Side-chain changes in a minibinder against an EF-hand protein

The target was an EF-hand domain-containing protein from Pentapetalae.

Target sequence: MCNHMLEKLKHYEQVFKHFDENGDGKISPLELQRCVADIGRELSLAEAEAAVKYSDSDGDGFLGLEDFIRFVEGGEQEDKLKDLKEAFKMYEMEGSGCITPKSLKKMLSRMGESKSIDQCKNMIAQFDLDGDGVLNFDEFKVMMF

Starting binder sequence: DEEDDENLSPEERLRRKIRRLVRLIAMLIFAKIWFELAGSKGLSPEEFRRLRAAFREFFFGNQ

Backbone model:
């Protein structure tokens, strides 16, 4: 088994675990709906059920890890870039054009993590190519790619 | 985006909508993981660059 494949699986398992609230190794339509609501978007239960049905290779009404990965990585490259930009916008929050220690702290808090401003400064510094204390979209892309 | 939706069947529009929502959530979580790893003593800068390159290769390929 290649180390490349193992690293990928580890990180997708962490993402998958966020959706899988009850820890049963599967994502239900209700869990999917809840995750979408948590980021301030809407998905009806009927829509969530349809999504699982389209991606559910074994037909049990739930998404396993491999089905989830396949679903997330599918689609057009253009849509992936648009979604990446949207994720950046949610981390910048105040429309400054950059992720700041303040906006990062707010976003992490929204996601259930309590971090200090100094911790957020250190996190940003690891990806801050021009040393200005913030991350622009190009730096965010490098971080994610 | 709206014009692209006009060219898709209702089923294709729903699939695209849901994929984009799920991927957005996944990207928010990936960013959180990367920020947390960067702020910890758990990985060296070299290990972190290797993990990031692996994600890029898998998610976007080299194309």
């Amino acid at each position: 088994m290649c180390n490349h494949m193992l690293e990928k699986l580890k990180h997708y398992e962490q993402v998958f675990k966020h959706f899988d609230e009850n820890g049963d190794g599967k994502i239900s339509p209700l869990e999917l709906q809840r995750c979408v609501a948590d980021i301030g978007r809407e998905l009806s239960l009927a829509e969530a059920e349809a999504a699982v049905k389209y991606s559910d290779s074994d037909g049990d009404g739930f998404l396993g890890l491999e089905d989830f990965i396949r679903f997330v990585e599918g689609g057009e490259q253009e849509d992936k870039l648009k979604d990446l930009k949207e994720a950046f916008k949610m981390y910048e929050m105040e429309g400054s054009g950059c992720i700041t220690p303040k906006s990062l702290k707010k976003m992490l808090s929204r996601m259930g993590e309590s971090k200090s401003i100094d911790q957020c400064k250190n996190m940003i510094a690891q990806f801050d190519l021009d040393g200005d204390g913030v991350l622009n979209f190009d730096e965010f892309k490098v971080m994610m790619f | 985006d709206e014009e692209d939706d006009e060219n898709l069947s209702p089923e294709e529009r729903l699939r695209r909508k849901i994929r984009r929502l799920v991927r957005l959530i996944a990207m928010l979580i990936f960013a959180k993981i990367w920020f947390e790893l960067a702020g910890s003593k758990g990985l060296s800068p070299e290990e972190f660059r290797r993990l990031r390159a692996a994600f890029r290769e898998f998610f976007f390929g080299n194309q």

All structures and outcomes were computed predictions, untested by experiment.

The first design changed binder Leu51 to Phe and Arg52 to Asn, and was predicted to bind about as tightly as the starting binder, which remained the reference. Phe51 lay more fully against target His11, while Asn52 kept the hydrogen bond to the target backbone at Val142 and added another at Met143.

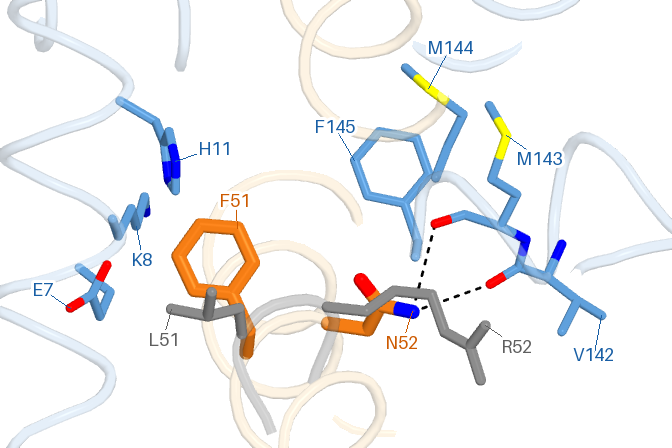
Leu51 to Phe and Arg52 to Asn (old side chains gray, new orange) near target His11 and Val142 (blue). Each close-up shows one of several predicted models, with close polar atoms joined by dashes; the text goes by what most predictions agree on, which may be fewer bonds.

Changing Phe35 to Met and Phe48 to Lys presumably left binding on par with the reference. Met35 lost target Leu135 but stayed among Tyr91, Leu104 and Met123, suggesting that this hydrophobic pocket accepted a flexible substitute. Lys48 gave up target Phe127.

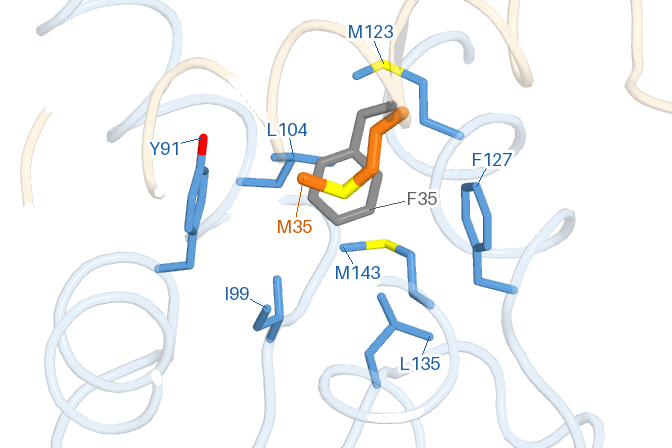
Phe35 to Met among target Tyr91, Leu104 and Leu135.

With Ile18 changed to Leu and Phe59 to Lys, the design was expected to roughly equal the reference. These positions lost packing against target Glu47, Phe71 and Val72 at no evident net cost.

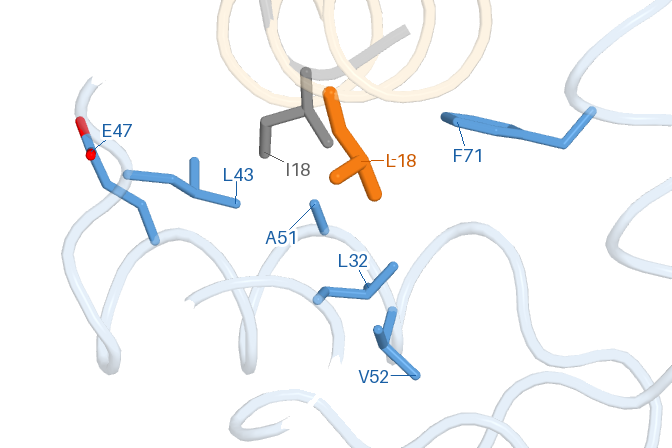
Ile18 to Leu near target Leu43, Ala51 and Phe71.

Changing Trp34 to Met and Phe48 to Trp was expected to raise affinity, and this design became the reference. Met34 reached target Met144 as well as Met143, while Trp48 kept a ring against target Phe127. Flexible methionine may have fitted this nonpolar patch better, although neither change was tested alone.

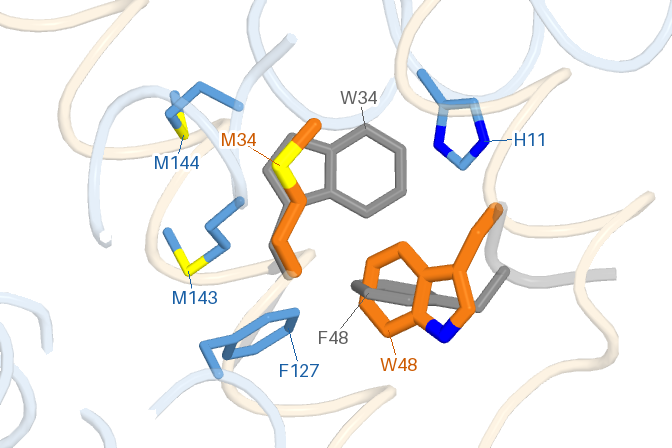
Trp34 to Met and Phe48 to Trp near target Phe127 and Met144.

Once Arg19 was changed to Gln, Trp48 to Val and Arg52 to Tyr, the predicted interaction weakened. Gln19 still bonded to the target backbone and Val48 still met target Phe127. Tyr52, however, lost the hydrogen bonds to the backbone of target Val142 and Met143, a possible cause.

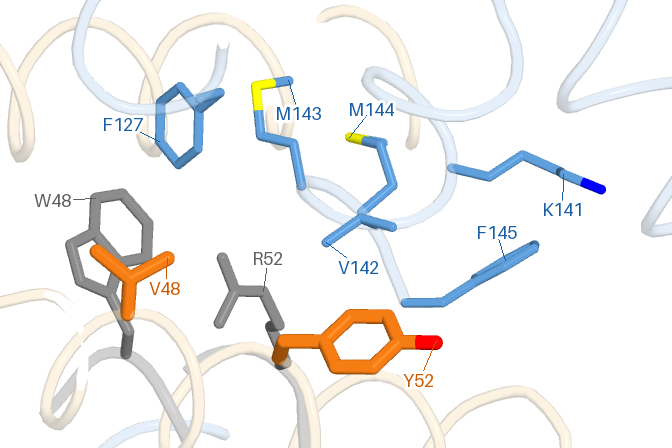
Trp48 to Val and Arg52 to Tyr near target Phe127 and Val142.

A design changing Leu14 to Asn, Leu28 to Ser and Arg52 to His was predicted to perform like the reference, which was retained. Ser28 shed most of leucine's hydrophobic contacts, including target Ile39 and Met107. A new hydrogen bond from Asn14 to target Tyr54 may have compensated, and His52 still bonded to the target backbone.

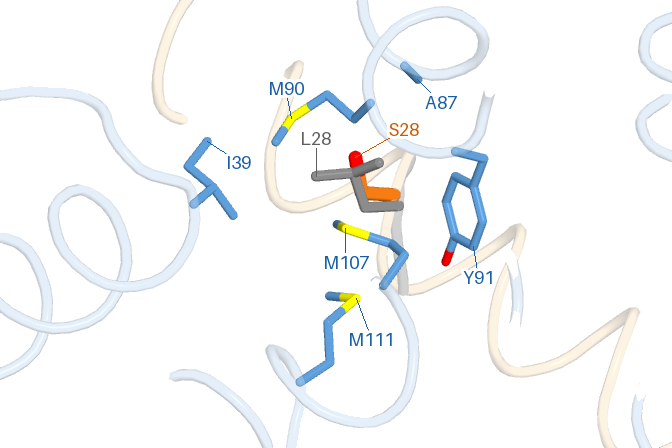
Leu28 to Ser among target Ile39, Tyr91 and Met107.

With Leu14 changed to Glu, Lys17 to Arg, Ile18 to Val and Leu51 to Phe, the modelled complex was tighter, and all four changes entered the reference. Arg17 kept the salt bridge to target Glu47 and added a hydrogen bond to the backbone of target Glu42. Elsewhere, binder Leu43 engaged target Gln126 and Phe127. These gains perhaps outweighed repulsion between Glu14 and target Glu47.

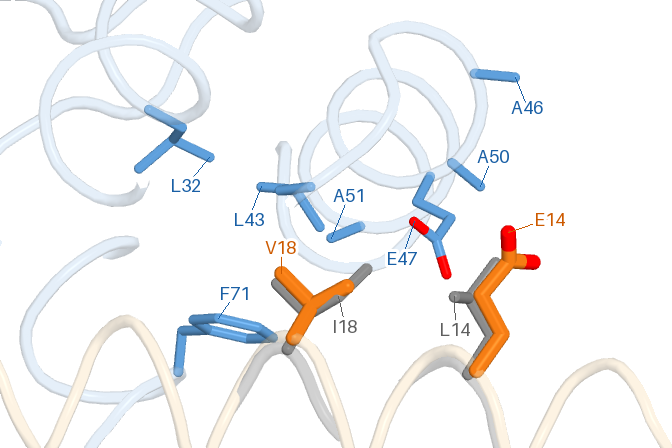
Leu14 to Glu and Ile18 to Val near target Glu47 and Phe71.

Changing Arg15 to Leu and Arg52 to Asn presumably made the binder inferior to the reference. Leu15 stayed against target Tyr54, but Asn52 only rested on target Phe145. Unlike in the first design, it made no hydrogen bond to the target backbone, which may explain the different outcome.

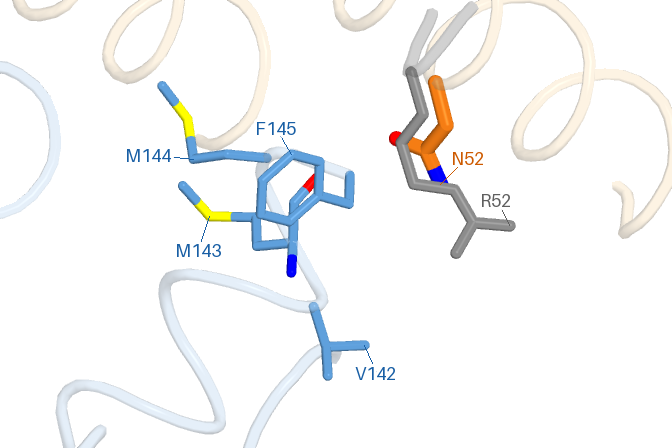
Arg52 to Asn beside target Val142 through Phe145.

Given changes of Arg17 to Lys, Arg23 to Tyr and Lys32 to Met, the design was expected to fall far short of the reference. Salt bridges to target Asp83 and Glu113 disappeared, as did hydrogen bonds to the target backbone at Glu42, Val72 and Gly74. Packing apparently could not replace these polar links.

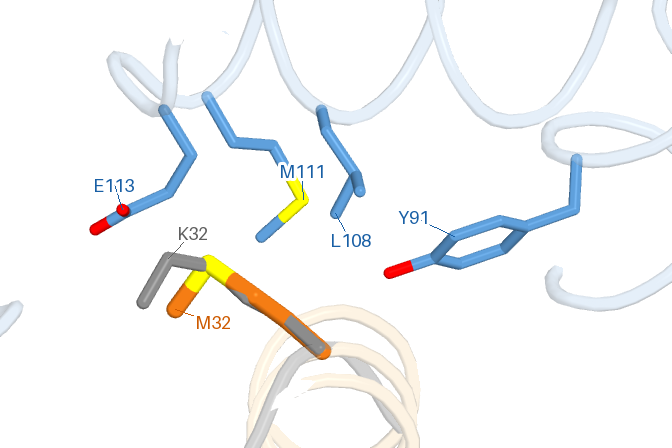
Lys32 to Met near target Met111 and Glu113.

Changing Ala54 to Tyr, Phe55 to Leu and Phe60 to Trp was expected to lower affinity sharply. Tyr54 found no stable partner, and Leu55 and Trp60 merely grazed target Phe145. The phenylalanines had also covered target Leu81 and Met144, so the binder's last helix probably sat less snugly.

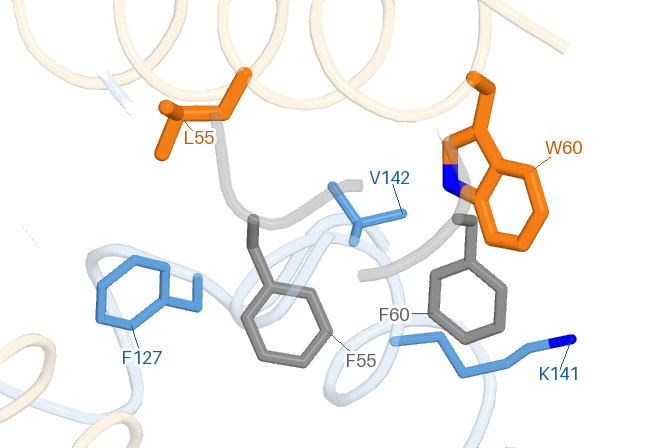
Phe55 to Leu and Phe60 to Trp, with the old binder overlaid on the new pose and target Phe127, Lys141 and Val142 drawn.

Once Ala31 was changed to Val, Glu57 to Asp, Phe60 to Pro and Gly61 to Leu, the predicted interaction was severely undermined. Val31 kept the same partners, but the shorter Asp57 lost the salt bridge to target Lys8. Pro60 lost packing against target Leu81 and Phe145 and may have distorted its helix.

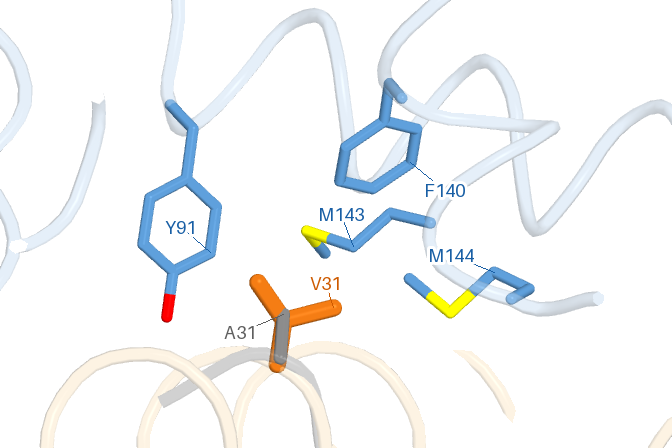
Ala31 to Val among target Tyr91, Phe140 and Met144.

A design changing Lys32 to Gln and Arg52 to Asn was predicted to underperform the reference by a wide margin. Gln32 traded the salt bridge to target Glu113 for a hydrogen bond, and Asn52 again lacked a bond to the target backbone. The steeper decline than with Leu15 and Asn52 suggested that charge at position 32 mattered.

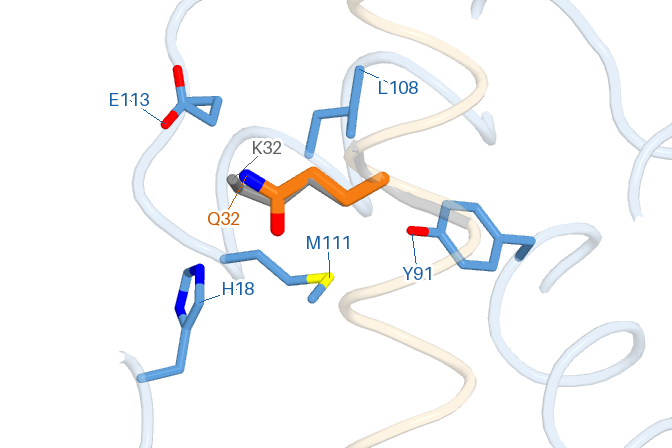
Lys32 to Gln near target Leu108 and Glu113.

With Arg15 changed to Val, Arg23 to Met, Lys32 to Tyr and Phe55 to Ile, modelled binding was much weaker. The uncharged Met23 and Tyr32 could not form salt bridges with target Asp83 and Glu113, and Ile55 only brushed target Met144 and Phe145. Any of these losses could have contributed.

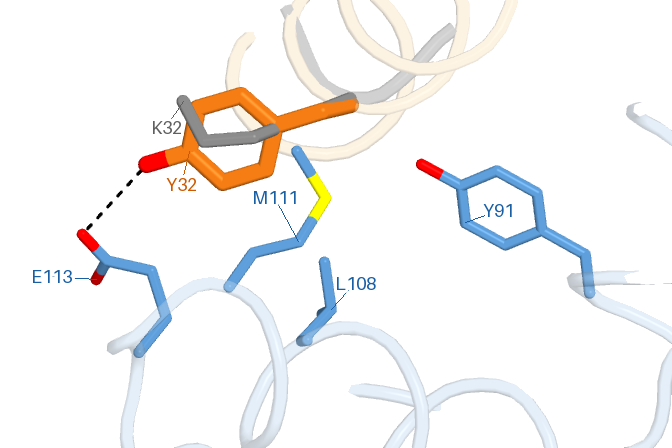
Lys32 to Tyr near target Tyr91 and Glu113.

Changing Phe30 to Trp, Ala31 to Ile and Phe51 back to Leu presumably made the binder superior, and it became the reference. Trp30 added contact with target His11. Ile31 met the same target residues as alanine (Tyr91, Phe140 and Met144) but may have filled their hydrophobic pocket more completely.

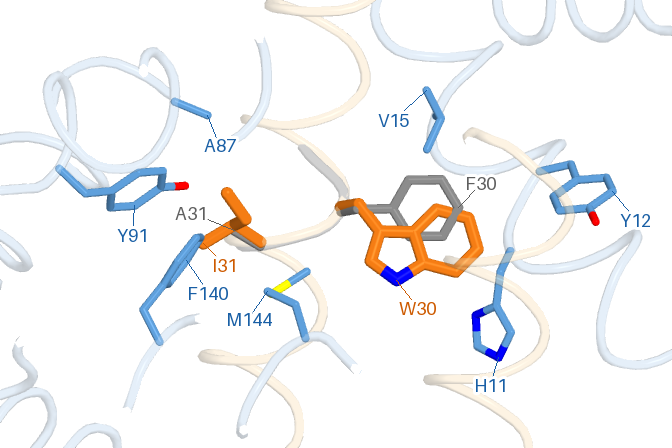
Phe30 to Trp and Ala31 to Ile near target His11, Tyr91 and Phe140.

Given changes of Arg20 to Met, Ile31 to Met and Arg52 to Ile, the design was expected to trail far behind the reference. Met31 exchanged target Met144 for Ala87 and Phe88. Met20 forfeited salt bridges to target Asp79 and Asp83, and Ile52 the bond to the target backbone, both plausibly costly.

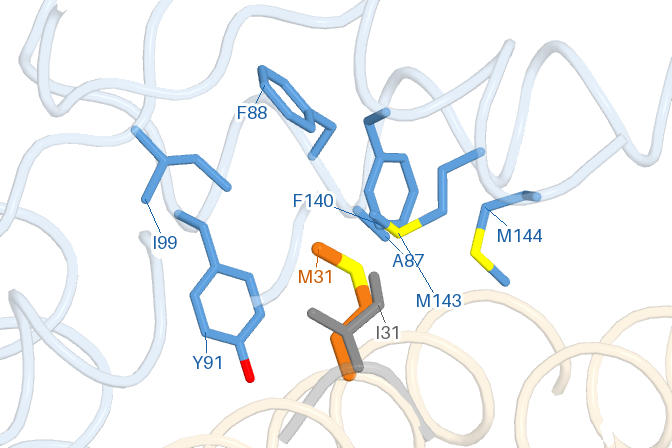
Ile31 to Met among target Ala87, Phe88 and Met144.

Changing Arg23 to His and Ala26 to Ser was expected to leave affinity about the same, and neither was kept. His23 lost the salt bridge to target Asp83 but preserved hydrogen bonds to the target backbone at Val72 and Gly74, which perhaps mattered more. Ser26, like alanine, made only glancing contact.

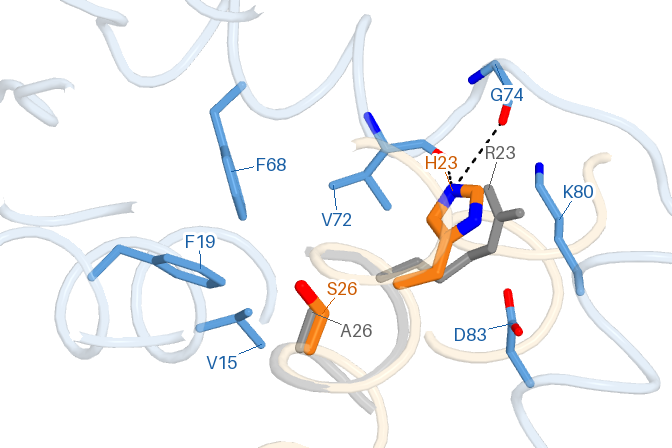
Arg23 to His and Ala26 to Ser near target Val72, Gly74 and Asp83.

Once Ala54 was changed to Phe and Phe60 to Leu, the predicted interaction was essentially preserved, and the reference stood. Phe54 gained target His11 and Tyr12, possibly offsetting the smaller reach of Leu60, which held target Phe145 but lost Lys80 and Leu81.

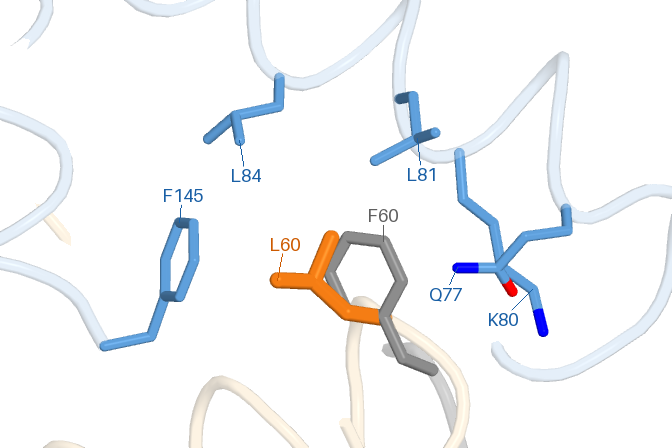
Phe60 to Leu near target Lys80, Leu81 and Phe145.

The best design overall carried Leu14 to Glu, Lys17 to Arg, Ile18 to Val, Phe30 to Trp, Ala31 to Ile, Trp34 to Met and Phe48 to Trp. It was predicted to bind far better than the starting binder, with a confidently modelled interface.

Final binder sequence: DEEDDENLSPEERERRRVRRLVRLIAMLIWIKIMFELAGSKGLSPEEWRRLRAAFREFFFGNQ

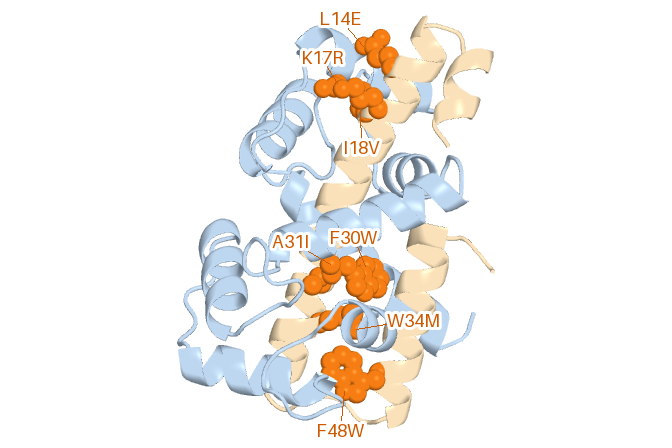
The final complex, with the target pale blue, the binder pale orange and changed side chains as orange spheres.

Because changes came in groups, the roles of single positions remained inferences. The predictions favored a hydrophobic face on the binder's central helix, with Trp30, Ile31, Met34 and Phe or Met at 35 against the target's aromatic residues and methionines. Trp48, Phe55 and Phe or Leu at 60 extended this packing along the last helix. Around it, they favored positive charges at binder positions 17, 20 and 32, facing target Glu47, Asp79 and Asp83, and Glu113, and side chains at 23 and 52 that hydrogen bonded to the target backbone, such as Arg or His. They disfavored designs that neutralized Arg20 or Lys32, lost those backbone bonds, shrank Phe55, or placed Trp or Pro at position 60.